A glutamine sits near the end of a helix, with leucines around it and acidic side chains a turn or two back. This mix of polar and greasy chemistry belongs to our target, a substrate-binding domain-containing protein from Acinetobacter.

The target sequence is: LCNKALFLFHKIVKVEILPVTALYNNQPKYSFNELFPLLSYSKQAYLRKCVDDIIENQLNYRILYETDNASDLKELVLQGLGIAWLPKLLVEKEIAENKLKIVEPINFHTYQDVYIIRRKIVLSKRINYIWDFLTSQEFK

The binder is a nanobody, which starts as: QVQLVESGGGLVQPRGSLRLSCAASGFISSFKFMSWYRQAPGKEREMVSTIKVDSGRTNYSDSVKGRFTISRDNAKNTVYLHMNSLKPEDTAVYYCNASNRDDNPWGQGTQVTVSS

Structure prediction before any mutation:
Amino acid sequence: LCNKALFLFHKIVKVEILPVTALYNNQPKYSFNELFPLLSYSKQAYLRKCVDDIIENQLNYRILYETDNASDLKELVLQGLGIAWLPKLLVEKEIAENKLKIVEPINFHTYQDVYIIRRKIVLSKRINYIWDFLTSQEFK
Amino acid sequence: QVQLVESGGGLVQPRGSLRLSCAASGFISSFKFMSWYRQAPGKEREMVSTIKVDSGRTNYSDSVKGRFTISRDNAKNTVYLHMNSLKPEDTAVYYCNASNRDDNPWGQGTQVTVSS
Repeated sequence: LCNKALFLFHKIVKVEILPVTALYNNQPKYSFNELFPLLSYSKQAYLRKCVDDIIENQLNYRILYETDNASDLKELVLQGLGIAWLPKLLVEKEIAENKLKIVEPINFHTYQDVYIIRRKIVLSKRINYIWDFLTSQEFK
Repeated sequence: QVQLVESGGGLVQPRGSLRLSCAASGFISSFKFMSWYRQAPGKEREMVSTIKVDSGRTNYSDSVKGRFTISRDNAKNTVYLHMNSLKPEDTAVYYCNASNRDDNPWGQGTQVTVSS
């Protein structure tokens, strides 16, 4: 989308993306051991690529839903419709409350890099200060 | 409990149009999502389109985006799939689906055939 020659990019954080499913009788409703319904991002989404890179040719799944909206995937997974890969921060409350479980084995986690982006053109001193501040921070 | 009945399928020429209807025996507002799926011979059932009932937000598979439109009429408890620019590859049995926390009913399906 953007021409990298015209922009500066700085990675500020790496967000963990977890495979989760609802519980049935205190057990994960779905597992990677058999064909599972995948609640997926649309083909154009960055997170779709992140997930596909780790699960294509590794797991047996059928895509049940595709959407651009992670909140919709969260609602669908809470309904027990499959496994979804979701940002940890979006689902950590539901995991703590035992409404969702992380699907084992843990090696199918992936990550999303988060960047801030600016144009390379001359900017005001205030904008440069804000950029320098943000790029000097370590976020978790 | 809630039953879904599809209608509007049939034989159509390429580049033609059809409107599918899914009538629910209860309130569609009791569901969070209403969806259309399709299954061609020898293939697995695949998502076509979804509408989130409360907001009206829609989502489409890449194969139908720009050609198909999902809509709903809460007063009639009906969901529609308007299909335009039909292709032979759209030939399938089309199924209506609804979901919420407690229930995930399916319709019996309606056949759409696009002649080659």

Residues are numbered sequentially along each chain, not by an antibody scheme. Every structure and outcome here is a computed prediction rather than a laboratory measurement. Each step makes substitutions in the reference, meaning the best design so far. At first that is the starting nanobody, which has no reliably predicted position on the target.

What happens when the nanobody's Phe33 goes to Asn and Lys52 to His? The variant is predicted to bind more weakly. CDR1 gives up an aromatic ring and CDR2 a dependable positive charge. Neither design docks convincingly, so no particular contact can be blamed.

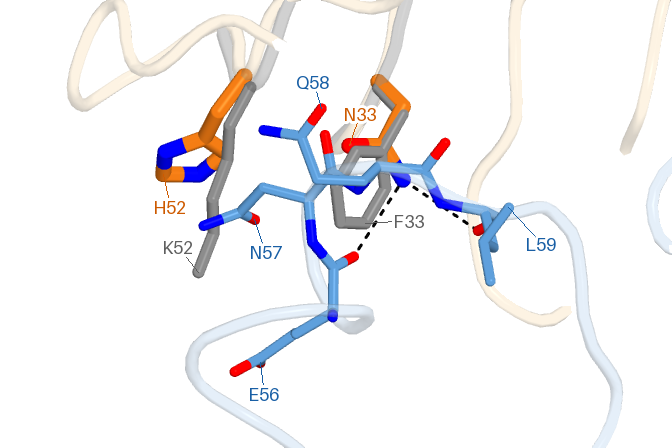
Phe33 to Asn and Lys52 to His near target Glu56, Asn57, Gln58 and Leu59, with the old binder laid onto the new pose (old side chains gray, new ones orange, target residues blue). These views use one predicted model apiece and draw its polar contacts as dashes; a bond that most other predictions lack is treated as absent in the text.

How about Ser35 to Asp in CDR1, with Asn100 to Pro in CDR3? The predicted effect is negative. Aspartate adds a charge and proline restricts the backbone, but with the binding position still uncertain, either cost is conjecture.

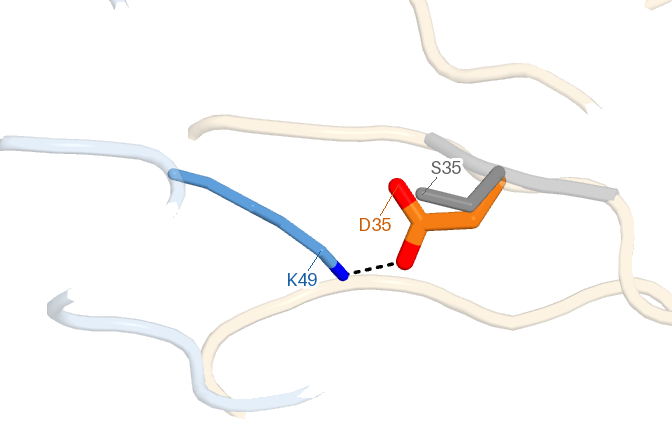
Ser35 to Asp near target Lys49, with the old binder laid onto the new pose.

What comes of Asn59 to Tyr in CDR2 and Arg101 to His in CDR3? This pair is computed to be unfavorable. Both substitutions put rings in place of more flexible polar side chains, and there is again no dependable interface to explain the result.

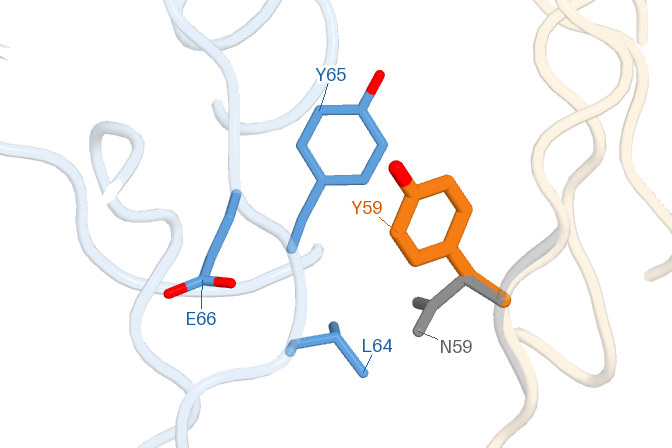
Asn59 to Tyr near target Leu64, Tyr65 and Glu66, with the old binder laid onto the new pose.

How does the nanobody fare with Phe33 to Tyr and Asn104 to Lys? It is expected to be a weaker binder. The CDR1 ring gains a hydroxyl and CDR3 gains a positive charge, yet the complex remains too uncertain to read contacts from.

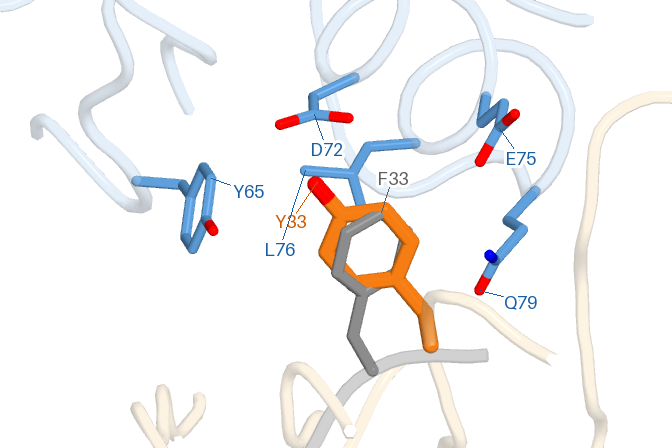
Phe33 to Tyr, shown with target Tyr65, Asp72, Glu75, Leu76 and Gln79.

And Arg57 to Ser in CDR2, together with Asn97 to Leu at the base of CDR3? Binding is predicted to weaken. One substitution removes a long cationic side chain and the other replaces an amide with hydrocarbon. The nanobody still finds no settled place on the target.

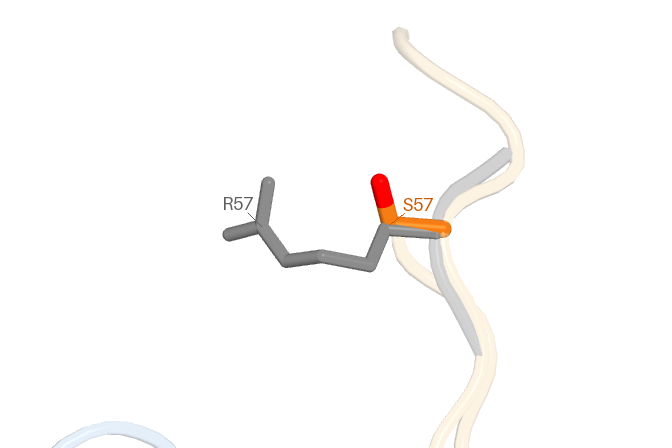
Arg57 to Ser, with the old binder laid onto the new pose and no target residue close enough to draw.

What if two charges are neutralized, through Asp54 to Ser in CDR2 and Arg101 to Gln in CDR3? The predicted effect is negative, for reasons the unresolved interface cannot show. The starting sequence remains the reference.

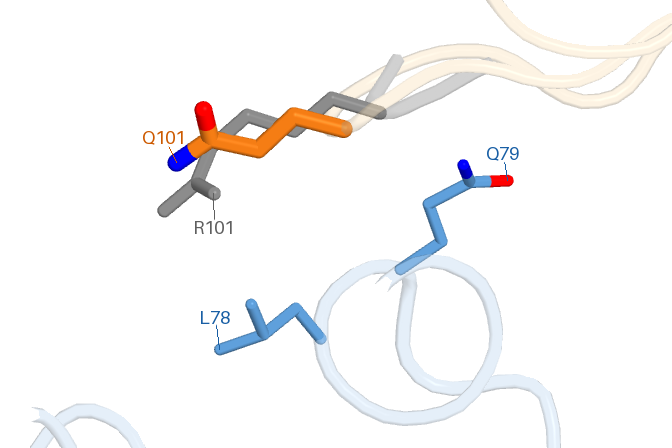
Arg101 to Gln, shown with target Leu78 and Gln79.

What do Lys32 to Asn in CDR1 and Asp102 to Glu in CDR3 bring? The variant is predicted to bind far more tightly, and both substitutions are carried forward. The nanobody now has a well-defined position, in which its Asn32 hydrogen-bonds to target Gln79, the glutamine near the end of the helix. Glu102 makes no consistent contact with the target.

A short, neutral amide can both donate and accept hydrogen bonds, which may suit a glutamine partner better than a long lysine does. Still, the substitutions arrive together, and Glu102 could contribute by shaping its loop.

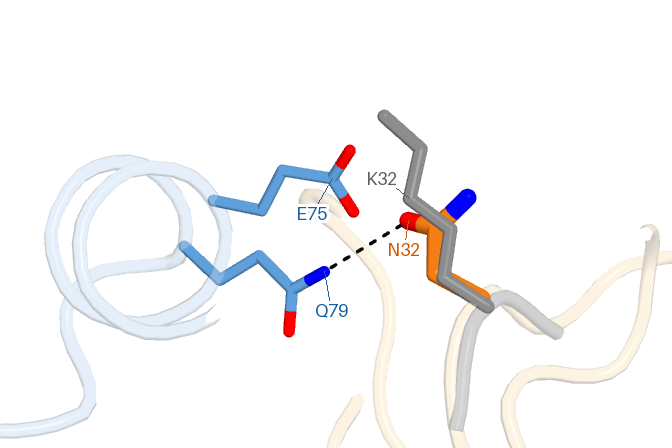
Lys32 to Asn, shown with target Glu75 and Gln79.

What does Arg101 to His do by itself in this new reference? It is computed to be strongly unfavorable. The nanobody's Arg101 rests against target Leu78 and Gln79, and with histidine there the docking becomes uncertain again. Arginine's long chain can supply packing as well as charge, and in this particular background the shorter ring apparently cannot stand in for it.

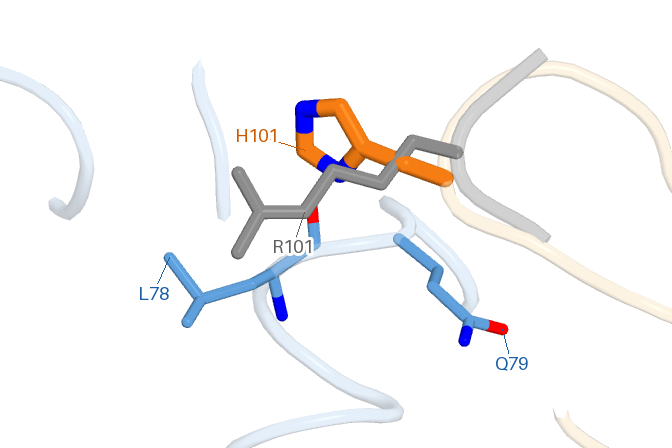
Arg101 to His near target Leu78 and Gln79, with the variant laid onto the earlier design's pose.

What about shortening a CDR1 side chain, with Asn32 to Ser? This design is expected to be a stronger binder and becomes the reference. Where the asparagine hydrogen-bonds to target Gln79, the serine bonds to both Gln79 and Glu75. These residues lie about a turn apart on the helix, and a compact hydroxyl plausibly fits between them more easily than an amide. Because the substitution comes alone, the gain belongs to it.

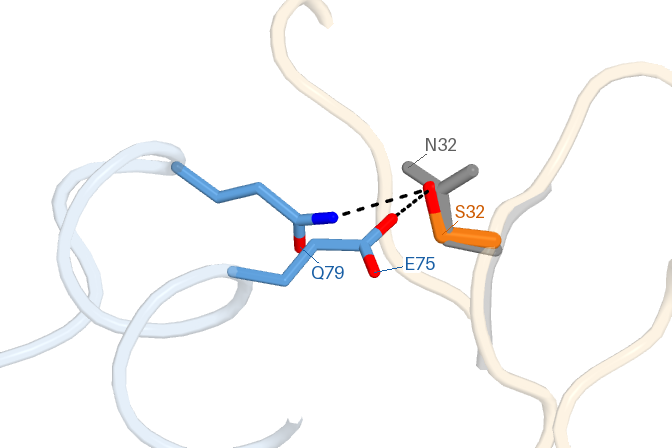
Asn32 to Ser, shown with target Glu75 and Gln79.

How does CDR3 respond to Asn100 to Phe and Asn104 to Phe? The predicted effect is large and negative. In the reference, Asn100 only grazes target Gln79, while Asn104 lies against Leu81 in the loop after the helix. The variant has no trustworthy placement. A nearby leucine might seem to invite an aromatic partner, but these rings may crowd the site or reshape CDR3, and we cannot tell which is responsible.

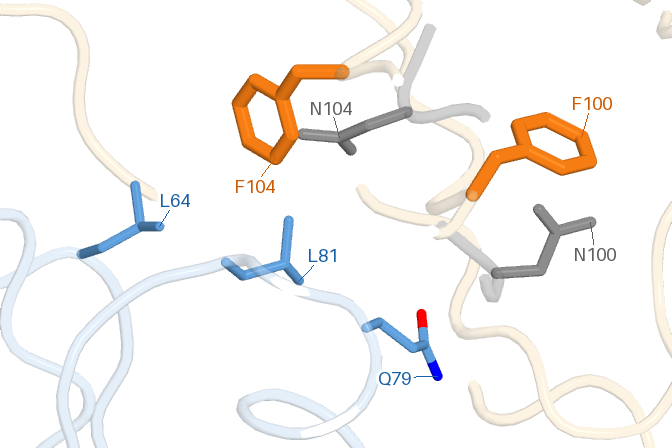
Asn100 to Phe and Asn104 to Phe, shown with target Leu64, Gln79 and Leu81.

What follows from Ser32 to Thr in CDR1 and Ser99 to Val in CDR3? The nanobody is predicted to bind much more weakly. Both serines hydrogen-bond to target Gln79, Ser32 also reaches Glu75, and the variant loses its defined position. Threonine keeps a hydroxyl but adds a branch, whereas valine has no side-chain hydrogen-bonding group. The missing hydroxyl at 99 is a reasonable suspect, though crowding at 32 could also matter.

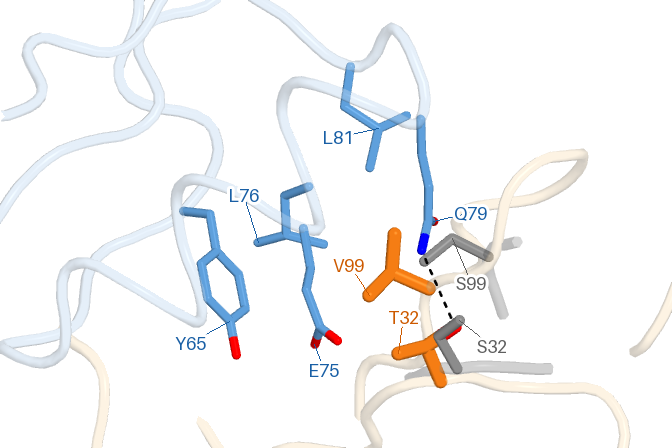
Ser99 to Val and Ser32 to Thr, shown with target Tyr65, Glu75, Leu76, Gln79 and Leu81.

What is the effect of Asn97 to Asp and Ser99 to Gly, both in CDR3? They are computed to be strongly unfavorable. Asn97 has no lasting target contact to lose, but Ser99 has its bond to target Gln79, and the new complex is too uncertain to interpret. Glycine removes the hydroxyl without adding bulk, which again suggests that this group matters. The new charge at 97 remains another possible cause.

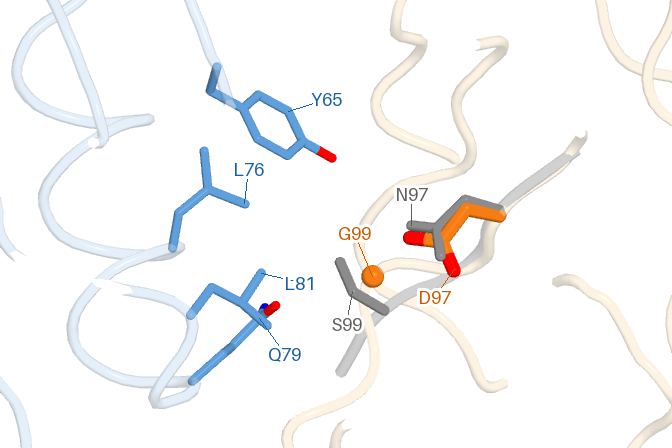
Ser99 to Gly and Asn97 to Asp near target Tyr65, Leu76, Gln79 and Leu81, with the variant laid onto the earlier design's pose.

Where do Asn59 to Leu in CDR2 and Ser99 to Asn in CDR3 lead? The result is expected to be a far weaker binder, and it docks differently. The nanobody's Asn59 hydrogen-bonds to the backbone of target Glu66 and touches Thr67, both on a strand. Leucine cannot make that side-chain bond and instead leans on Leu64 and Tyr65. Meanwhile, Asn99 merely brushes target Glu75 and Gln79, without the serine's hydrogen bond. The new greasy contacts do not seem to repay the loss of polar anchors on both strand and helix.

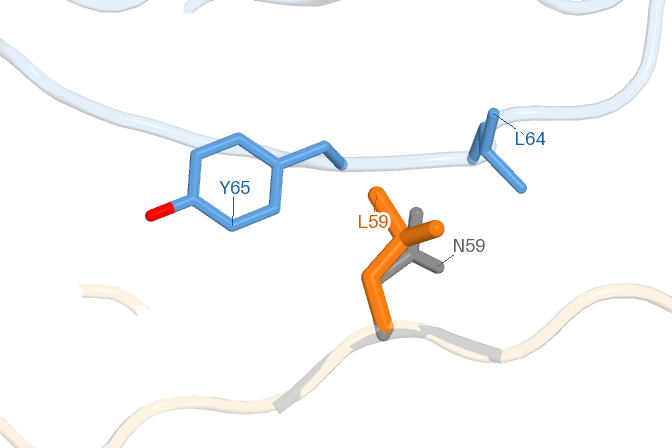
Asn59 to Leu near target Leu64 and Tyr65, with the old binder laid onto the new pose.

And Ser99 to Lys, with nothing else changed? Predicted binding drops sharply. The serine's hydrogen bond to target Gln79 gives way to a complex with no settled arrangement. This step isolates position 99. Lysine can donate hydrogen bonds, but it is probably too long, or too costly to bury with its charge, where a small hydroxyl fits.

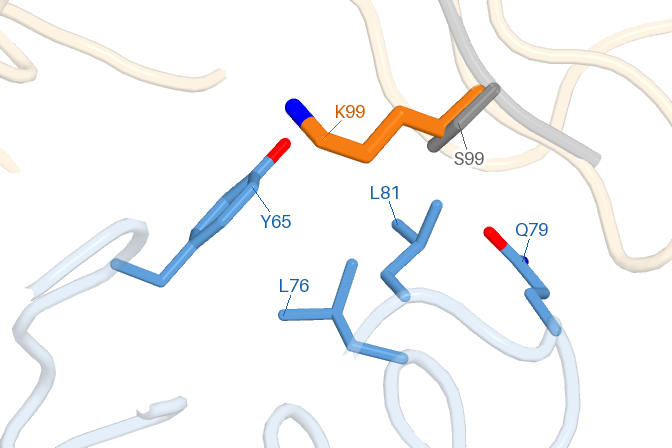
Ser99 to Lys near target Tyr65, Leu76, Gln79 and Leu81, with the variant laid onto the earlier design's pose.

What happens when Ser35 to Gly in CDR1 accompanies Arg101 to His in CDR3? The predicted effect is positive, and both substitutions enter the reference. Ser35 makes only glancing contact with target Tyr65, and Gly35 has no regular partner. Arg101, which in the outgoing reference lies against target Leu78, gives way to a histidine touching both Leu78 and Gln79. Elsewhere, the nanobody's Ser32 loses its bond to Glu75, so that bond appears dispensable.

Recall that Arg101 to His alone is strongly unfavorable in the prediction with Asn32 and Ser35. Here the histidine has Ser32 and Gly35 for company. Glycine might let the nanobody settle a little differently, but the contacts do not establish this, and neither substitution can take sole credit.

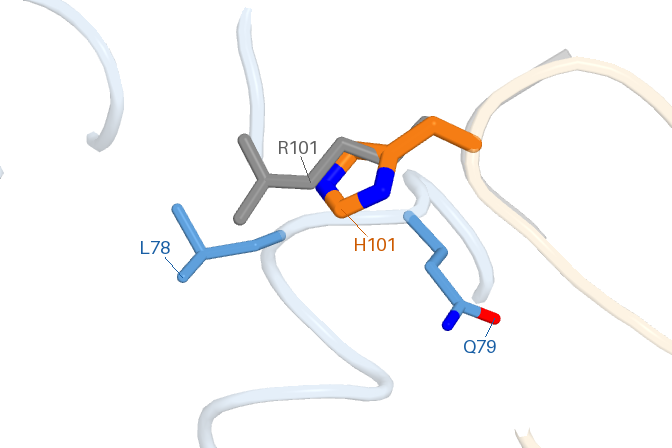
Arg101 to His, shown with target Leu78 and Gln79.

What about Ser55 to Thr in CDR2 and Ser99 to Thr in CDR3? Predicted binding is about the same, so the reference stays. Position 55 makes no persistent target contact either way. Thr99 keeps the hydrogen bond to target Gln79 and also touches Leu81, with no evident net benefit. Of the replacements tried at 99, only threonine retains a hydroxyl, supporting the inference that this position needs one on a small side chain.

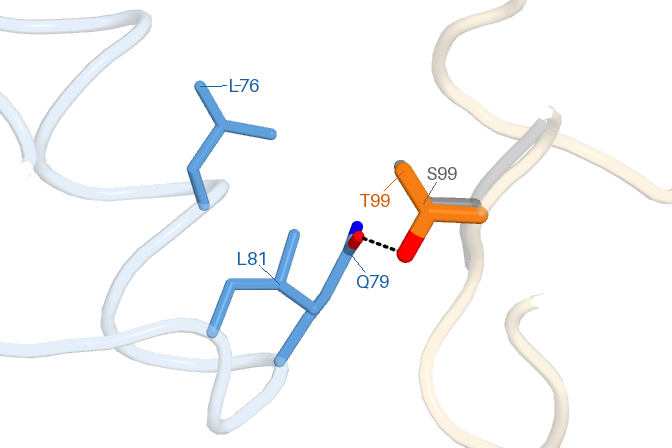
Ser99 to Thr, shown with target Leu76, Gln79 and Leu81.

The best design overall therefore carries Lys32 to Ser, Ser35 to Gly, Arg101 to His and Asp102 to Glu. It is predicted to bind far more tightly than the start, with a confidently modelled interface.

Its sequence is: QVQLVESGGGLVQPRGSLRLSCAASGFISSFSFMGWYRQAPGKEREMVSTIKVDSGRTNYSDSVKGRFTISRDNAKNTVYLHMNSLKPEDTAVYYCNASNHEDNPWGQGTQVTVSS

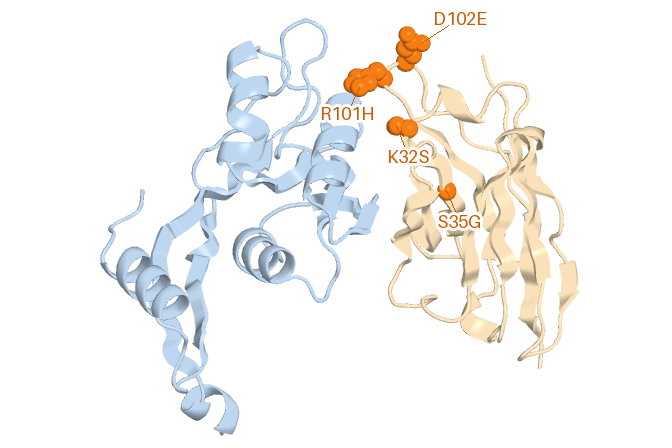
The whole final complex, with the target in pale blue, the binder in pale orange and side chains that differ from the start as orange spheres.

What does this target want from a binder? Above all, the predictions favor small hydrogen-bonding partners for its Gln79: serine at nanobody position 32, and serine or threonine at 99. Around these, the nanobody's Phe33 covers target Asp72, Glu75 and Leu76, while Asn104 rests on Leu81. His101 lies against target Leu78 and Gln79, though it is favored only alongside Ser32 and Gly35.

The helix's acidic residues meet positive charges, with salt bridges from the nanobody's Lys52 to Glu75 and its Arg57 to Asp72. Along the target's strand region, the nanobody's Asn59 hydrogen-bonds to the Glu66 backbone and its Thr50 to Tyr65. The framework helps there too: Tyr37 contacts target Leu64, Met47 lies against Tyr65 and Glu66, and Glu44 forms a salt bridge with Arg62. None of these supporting residues is tested alone, so their individual worth is less certain.

The predictions argue against a long, charged side chain at 99, and more tentatively against any residue there that lacks a hydroxyl. They also disfavor paired phenylalanines at 100 and 104, and variants that give up the amide at 59. What they favor is compact polar side chains at Gln79, positive charges facing the helix's acids, and close packing around both.